# Editing a nanobody against a Roseateles DUF1801 protein

The target is the DUF1801 domain-containing protein from Roseateles sp. DAIF2.

Target sequence: MKMVLTNATTPDEYIAWHAGGSWQRRYAEALRAVVGEAAPQLHERLRWGHLVYCRDREAKSPVLLIRIEPQRLLFGFWRGQRLRDIEPRLRPGGKYEMATLELREDTPLARETALRMVAGAAGLAN

Starting nanobody, numbered sequentially along the chain: QVQLQESGGGLVQAGGSLRLSCAASGRTFSIYAMGWFRQAPGKEREFVATIIWSSGTTYYTDSVKGRFTISRDNAKNTVYLQMNSLKPDDTAVYYCAALNADYVYPSSPKHYHYWGQGTQVTVSS

The two are predicted to dock like this:
């Protein structure tokens, strides 16, 4: 199952509800901080069972997502294929130019790389 | 090329307090984070607390939040773990570790290159 149903209505509730005290919660919170630093203009929303970061308030122009799953965390980018020179582990998949980085508890992700990915994503045209 | 020395472990009654210290020496300019991990007999080494050296940002495992405080003294290249309201479940060997890369998630023991020898903490009921 790729989507987890939830009663959460806000990003904070989503994190608390799905991750609890798990490593996924701590890693997701660290990623949220990176997004806020690199692209403070993006709107954080709960959509389609994920945390989605969008150029607009209504989530019509999505840029990236954070998804919590039982065994992994997904860091996905709508134009992620264009970011593979920054992070070659991004896996193309889905429609458009999407690519996703799968994170497990022991997956290393350099903070500078994450900041560049987010800033790059936020600067791309649709 | 970084050496770590823990101190401050011991035997304490439940509800008590201990303060662990870890002094780093050698090529300390390469340290991006320092942390504490613990290992109880028969269990895997687990994350306790980490502090980012440059910013002072801290991370804690949920079972110690509100009870443990990690802090640093940059002049001494030393990290501390103040452990309050200790419980028998906190009994473990506590290891200091240093991370030589600036990772988004610095709480995985598999990322840490430098480790101390460990100090025993025993909490009696």
């Amino acid at each position: 199952m790729k989507m987890v149903l939830t009663n959460a209505t806000t990003p904070d509730e989503y994190i608390a509800w799905h991750a609890g005290g798990s490593w996924q919660r701590r890693y997701a919170e660290a990623l949220r901080a990176v997004v806020g630093e690199a692209a403070p203009q993006l709107h954080e929303r709960l959509r389609w069972g994920h945390l989605v970061y969008c150029r607009d308030r209504e989530a019509k122009s999505p840029v990236l997502l954070i998804r919590i799953e039982p065994q992994r965390l997904l860091f996905g980018f709508w134009r992620g294929q264009r970011l593979r020179d920054i992070e070659p582990r991004l896996r193309p998949g889905g429609k458009y130019e999407m690519a996703t980085l799968e994170l497990r508890e022991d997956t290393p992700l350099a903070r500078e790389t994450a900041l560049r990915m987010v800033a790059g994503a936020a600067g791309l045209a649709n | 090329q970084v050496q770590l020395q823990e101190s401050g472990g011991g035997l304490v009654q439940a509800g008590g307090s201990l303060r662990l210290s870890c002094a780093a020496s050698g090529r300390t300019f390469s340290i991006y984070a320092m942390g504490w991990f613990r290992q109880a007999p028969g269990k895997e080494r687990e994350f306790v607390a980490t502090i980012i050296w440059s910013s002072g940002t801290t991370y804690y495992t949920d079972s110690v939040k509100g009870r443990f405080t990690i802090s640093r003294d940059n002049a001494k290249n030393t990290v501390y773990l103040q452990m309050n309201s200790l419980k028998p479940d906190d009994t473990a060997v506590y290891y200091c570790a240093a991370l030589n890369a600036d990772y988004v998630y610095p709480s995985s023991p598999k990322h840490y290159h430098y480790w101390g020898q460990g100090t025993q903490v025993t909490v009696s009921s």

All structures and binding changes here are computed, not measured, and reflect how a prediction model rates each variant's interface.

## 1. Candidate p.Tyr105Pro with p.Ser108Leu

Problem: What happens when the nanobody's CDR3 loop takes p.Tyr105Pro and p.Ser108Leu together?

Solution: Predicted affinity falls sharply. In the starting design, Tyr105 lies against the target's Trp23, Arg26 and Tyr27 and hydrogen-bonds to Arg26, while Ser108 touches the target's Glu105. The edited nanobody cannot be placed reliably. Proline restricts the backbone and leucine adds bulk, so either could be responsible. The starting sequence remains the working design.

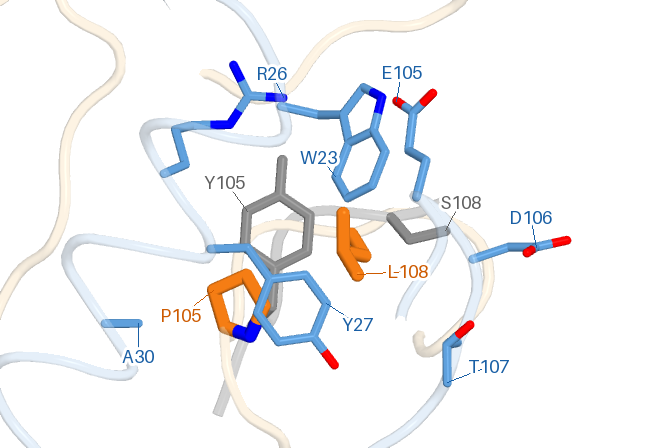
The p.Tyr105Pro and p.Ser108Leu edits near the target's Trp23, Arg26, Tyr27 and Glu105, with old side chains gray, new ones orange and target residues blue. These views use one predicted model apiece and draw its polar contacts as dashes; the text follows the consensus of the predictions, so the two can differ.

## 2. Candidate p.Val104Leu

Problem: How does p.Val104Leu, a slightly longer hydrophobic side chain in CDR3, affect the interface?

Solution: The modelled interaction gets weaker. Val104 nestles among the target's Tyr27, Ala30, Leu31, Val34, Leu109 and Arg111, and forms a backbone hydrogen bond with Leu109. Leucine keeps all of this except Tyr27. Elsewhere, the nanobody's Phe47 leaves the target's Arg26, which gains a salt bridge to the nanobody's Asp62. The longer side chain may fit this hydrophobic patch less well and shift the nanobody. Valine stays.

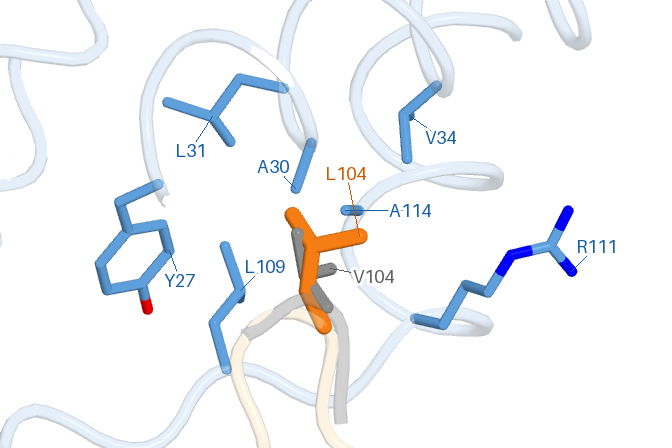
The p.Val104Leu edit among the target's Tyr27, Ala30, Leu31, Val34 and Leu109.

## 3. Candidate p.Asp102Ser with p.Tyr105Gly

Problem: What comes of shrinking two CDR3 side chains with p.Asp102Ser and p.Tyr105Gly?

Solution: Predicted binding is greatly reduced, and the pair is dropped. Asp102 normally rests against the target's Arg111, their backbones joined by a hydrogen bond. Serine removes its charge, while glycine removes the Tyr105 ring and may loosen the loop. No dependable complex emerges, so the two effects cannot be separated.

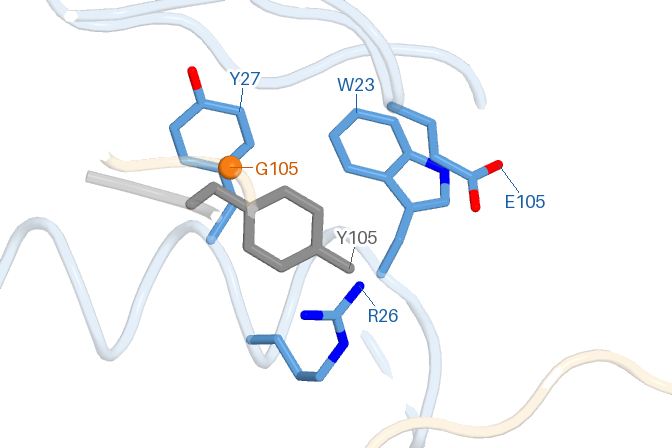
The p.Tyr105Gly edit beside the target's Trp23, Arg26 and Tyr27.

## 4. Candidate p.Val104Trp

Problem: How does CDR3 respond to the large aromatic ring of p.Val104Trp?

Solution: This edit is expected to reduce affinity severely. Valine fits between the target's helix at Tyr27 to Val34 and its loop at Leu109, but with tryptophan the model finds no convincing binding arrangement. As with leucine, the likely difficulty is limited room. The working design keeps valine.

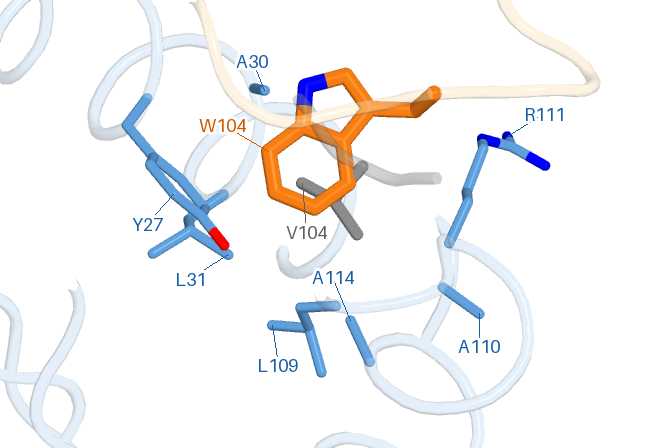
The p.Val104Trp edit near the target's Tyr27, Ala30, Leu31 and Leu109.

## 5. Candidate p.Tyr105Asn

Problem: What does the small polar side chain of p.Tyr105Asn do in CDR3?

Solution: Predicted affinity falls. Asparagine still touches the target's Tyr27 and gains a hydrogen bond to the backbone of the target's Glu105, but loses Trp23 and Arg26. The nanobody's Val104 also slips away from Val34, and its His111 no longer hydrogen-bonds to the target's Asp106 backbone. The new polar contact may come at the cost of how the loop sits. The edit is not kept.

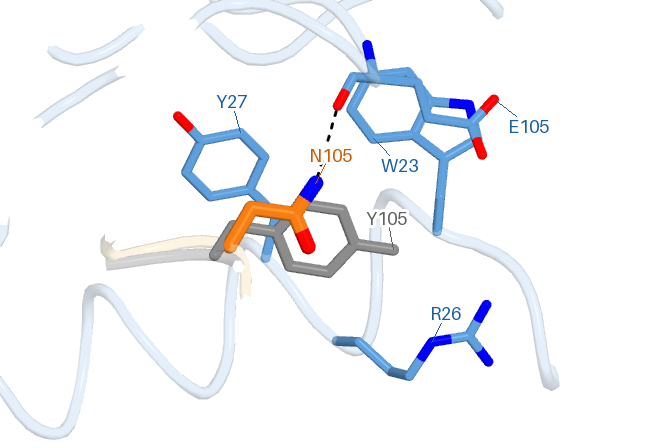
The p.Tyr105Asn edit with the target's Trp23, Arg26, Tyr27 and Glu105.

## 6. Candidate p.Tyr59Asp

Problem: What is the effect of placing a negative charge in CDR2 with p.Tyr59Asp?

Solution: Predicted binding is improved. Tyr59 has no consistent contact with the target, whereas aspartate just grazes the target's Arg26. So light a touch explains little by itself, but attraction between the carboxylate and the positive arginine is a plausible reason. Asp59 joins the working design.

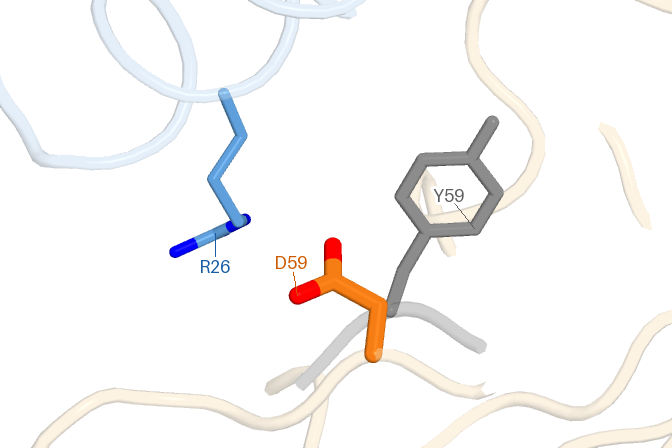
The p.Tyr59Asp edit next to the target's Arg26.

## 7. Candidate p.Val104Thr

Problem: What follows when p.Val104Thr exchanges a methyl group in CDR3 for a hydroxyl?

Solution: The modelled interaction gets much weaker. Threonine retains the target's Tyr27, Ala30 and Leu109, and even adds a hydrogen bond to the Leu109 backbone, but loses Leu31, Val34 and Arg111. Because threonine and valine are so similar in shape, this suggests that the site needs nonpolar character as well as the proper size. Val104 is retained.

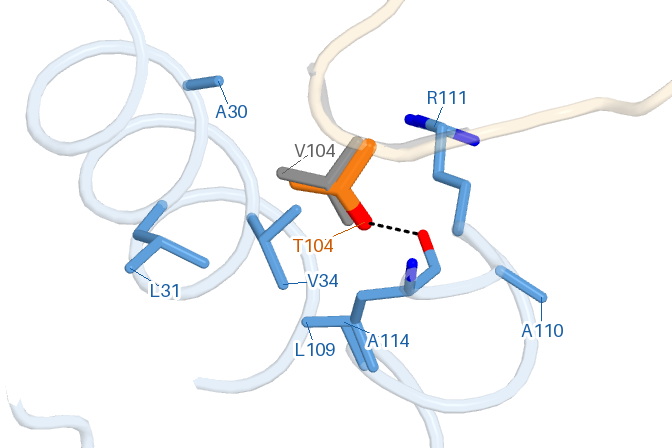
The p.Val104Thr edit near the target's Ala30, Leu31, Val34, Leu109 and Arg111.

## 8. Candidate p.Ser108Lys

Problem: How does a positive charge in CDR3, through p.Ser108Lys, change the prediction?

Solution: Predicted affinity drops steeply, so serine stays. In the working design, Ser108 sits against the target's Glu105 and hydrogen-bonds to its backbone. Lysine might seem suited to this acidic loop, yet the model cannot settle on a bound position. Perhaps the close approach leaves no space for a long side chain.

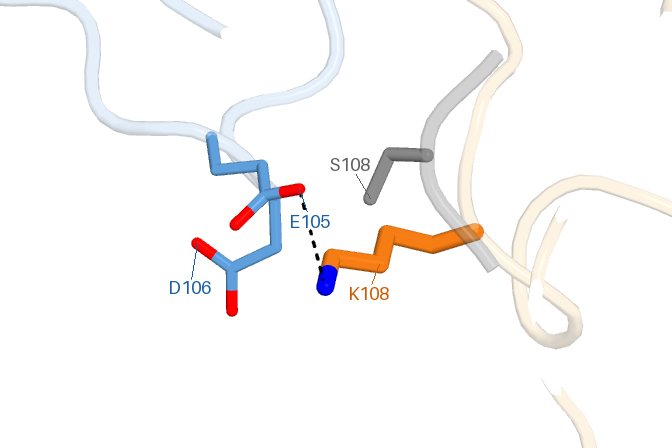
The p.Ser108Lys edit beside the target's Glu105 and Asp106.

## 9. Candidate p.Tyr105Val

Problem: How does the branched side chain of p.Tyr105Val fare in CDR3?

Solution: A large reduction in affinity is expected. Of tyrosine's partners on the target, valine keeps Tyr27 and loses Trp23 and Arg26. The nanobody's Asp59 now leans on Arg26, but its Val104 loses Val34 and its Ser108 loses contact with the target's Glu105 side chain region. Branching next to the backbone may distort the loop. The edit is set aside.

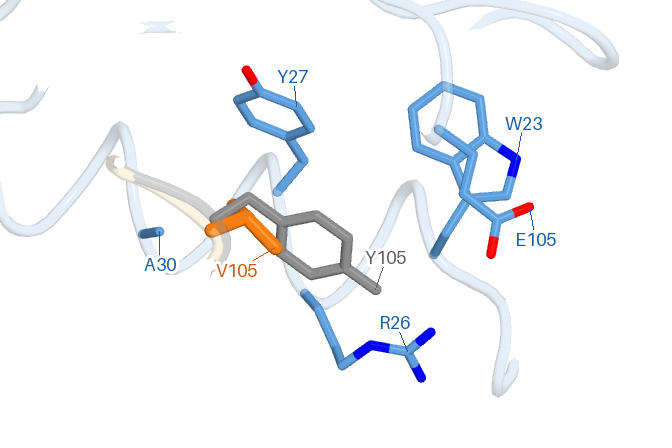
The p.Tyr105Val edit facing the target's Trp23, Arg26 and Tyr27.

## 10. Candidate p.Tyr105Ala

Problem: What happens when p.Tyr105Ala trims the same side chain to a methyl group?

Solution: Predicted binding is essentially unchanged. Like valine, alanine touches only the target's Tyr27, while the nanobody's Asp59 meets Arg26 and its Val104 loses Val34. This time, however, Ser108 gains contact with the target's Asp106, and His111 hydrogen-bonds to the backbone of the target's Thr107.

The ring is therefore dispensable in this background, and its loss alone cannot explain the asparagine and valine results. Alanine may let the loop settle in a way they do not. With no clear gain, the working design keeps Tyr105.

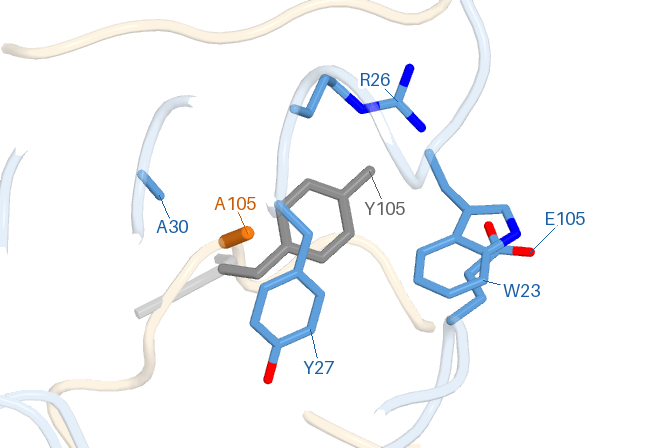
The p.Tyr105Ala edit near the target's Trp23, Arg26 and Tyr27.

## 11. Candidate p.Pro106Val

Problem: What does removing a CDR3 proline with p.Pro106Val do?

Solution: The modelled interaction gets stronger. Neither residue makes steady contact with the target, and the nanobody's Asp102 actually loses its packing against the target's Arg111. The contacts do not explain the gain, though releasing proline's backbone constraint could help the loop adopt its bound shape. Val106 is carried forward.

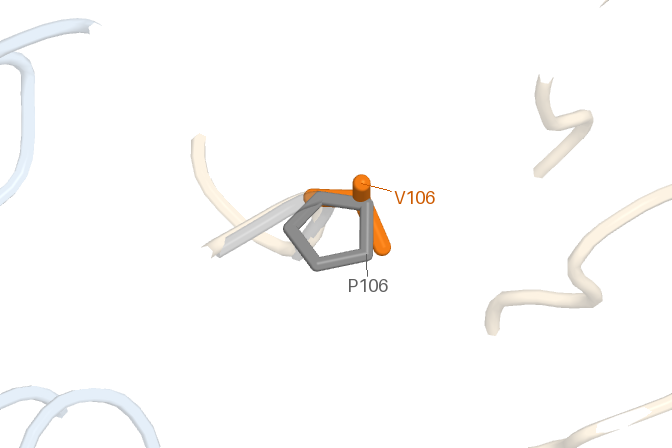
The p.Pro106Val edit, with no target residue close enough to be drawn.

## 12. Candidate p.Val104His with p.Tyr105Phe

Problem: What is the result of the neighboring CDR3 edits p.Val104His and p.Tyr105Phe?

Solution: Predicted affinity falls a long way. Before the edits, Val104 fills the target's hydrophobic patch and Tyr105 lies along Arg26 and Tyr27. Afterward, no trustworthy complex is predicted. A bulky, polar histidine is the natural suspect given the other results at 104, but phenylalanine is not tested alone. Neither edit is kept.

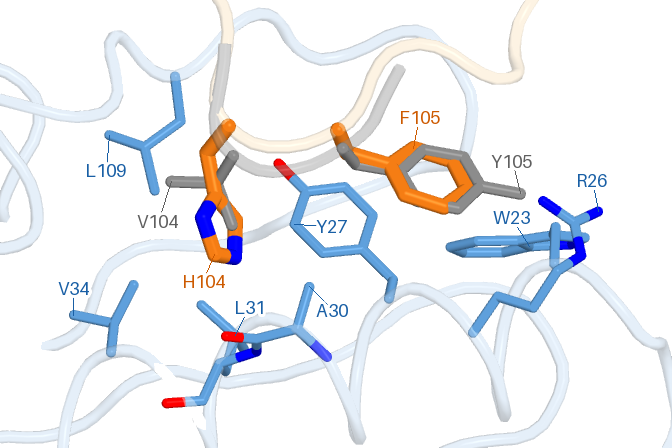
The p.Val104His and p.Tyr105Phe edits near the target's Arg26, Tyr27, Ala30, Val34 and Leu109.

## 13. Candidate p.Tyr103Leu with p.His111Leu

Problem: How does CDR3 handle two rings becoming leucines through p.Tyr103Leu and p.His111Leu?

Solution: Together they are expected to enhance affinity. Leu103 rests on the target's Pro108, as tyrosine does. Leu111 keeps histidine's contacts with the target's Asp106 and Pro108 while giving up Thr107. Aliphatic side chains may suit the nonpolar proline ring, though neither edit can be credited individually. Both enter the working design.

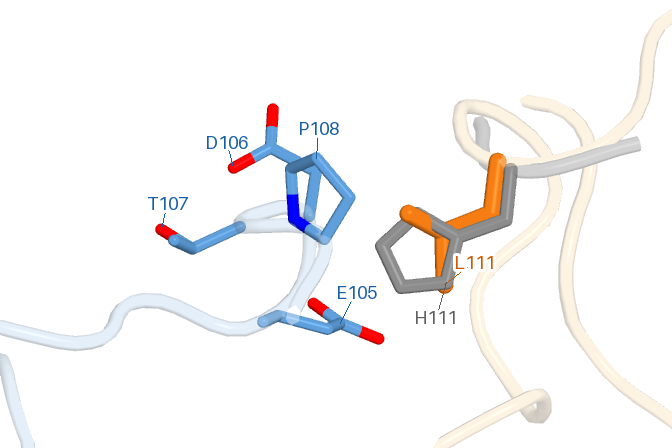
The p.His111Leu edit beside the target's Asp106, Thr107 and Pro108.

## 14. Candidate p.Leu111Phe

Problem: What changes if p.Leu111Phe puts a ring back at this CDR3 position?

Solution: Predicted affinity holds about level. Phenylalanine touches the target's Asp106 and Pro108, as leucine does, and also reaches Thr107. The nanobody's Val104 regains contact with the target's Leu31. These additions bring no clear benefit, suggesting that either hydrophobic shape can serve at 111. Leucine stays.

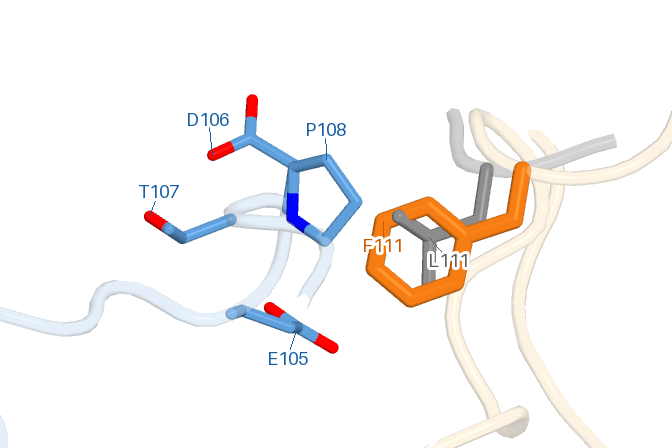
The p.Leu111Phe edit along the target's Asp106, Thr107 and Pro108.

## 15. Candidate p.Asp59Tyr with p.Tyr105Leu

Problem: What happens when p.Asp59Tyr restores the original CDR2 residue alongside p.Tyr105Leu in CDR3?

Solution: Predicted binding is reduced. In the working design, Asp59 now forms a salt bridge with the target's Arg26, which disappears with tyrosine. Leu105 still lies against Arg26 and Tyr27 but cannot make Tyr105's hydrogen bond to the arginine. Small contact gains elsewhere do not appear to compensate. Both edits remove polar partners from Arg26, so either could contribute, and both are discarded.

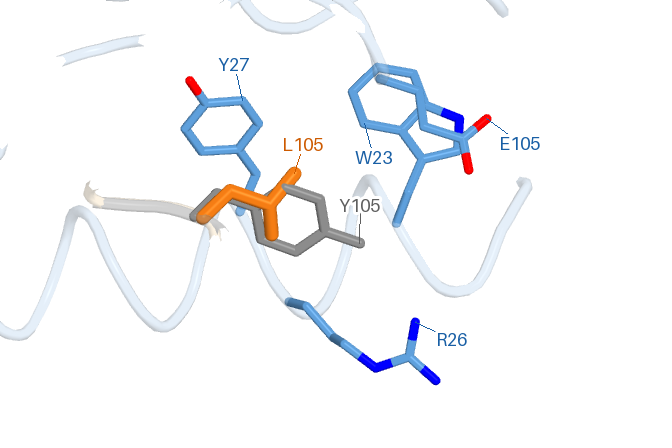
The p.Tyr105Leu edit near the target's Trp23, Arg26 and Tyr27.

## What this target wants from a binder

The best design is the one from candidate 13, carrying p.Tyr59Asp, p.Tyr103Leu, p.Pro106Val and p.His111Leu. Its interface is modelled with confidence, and its predicted binding is far stronger than the starting nanobody's.

Final sequence: QVQLQESGGGLVQAGGSLRLSCAASGRTFSIYAMGWFRQAPGKEREFVATIIWSSGTTDYTDSVKGRFTISRDNAKNTVYLQMNSLKPDDTAVYYCAALNADLVYVSSPKLYHYWGQGTQVTVSS

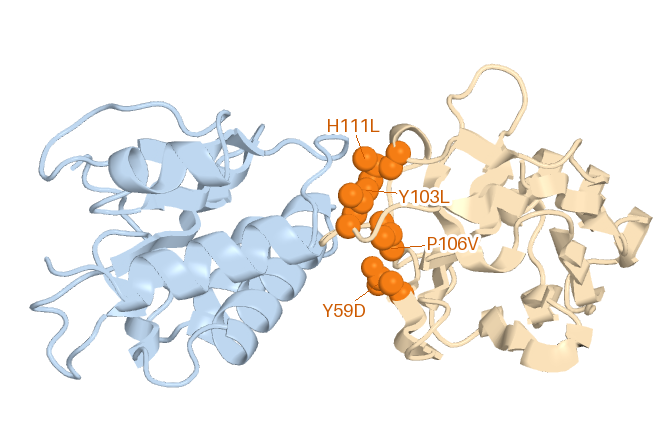
The final complex, with the target pale blue, the nanobody pale orange and side chains that differ from the start as orange spheres.

The predictions favor a small, nonpolar valine at nanobody position 104, set among the target's Tyr27, Ala30, Val34, Leu109 and Arg111. Backbone hydrogen bonds from nanobody residues 102 and 104 to the target's Arg111 and Leu109 hold this stretch in place.

They also favor an acidic residue at nanobody position 59, facing the target's Arg26 together with Phe47 and Tyr105. Nearby, the nanobody's Asp62 pairs with the target's Arg25, although its Lys65 brings a like charge close. Leucines at nanobody positions 103 and 111 suit the target's Pro108 as a pair, with phenylalanine comparable at 111, and valine is preferred to proline at nanobody position 106.

In the nanobody, the predictions argue against larger or polar residues at 104, lysine in place of the small serine at 108, and asparagine or valine at 105, where tyrosine and alanine perform about equally.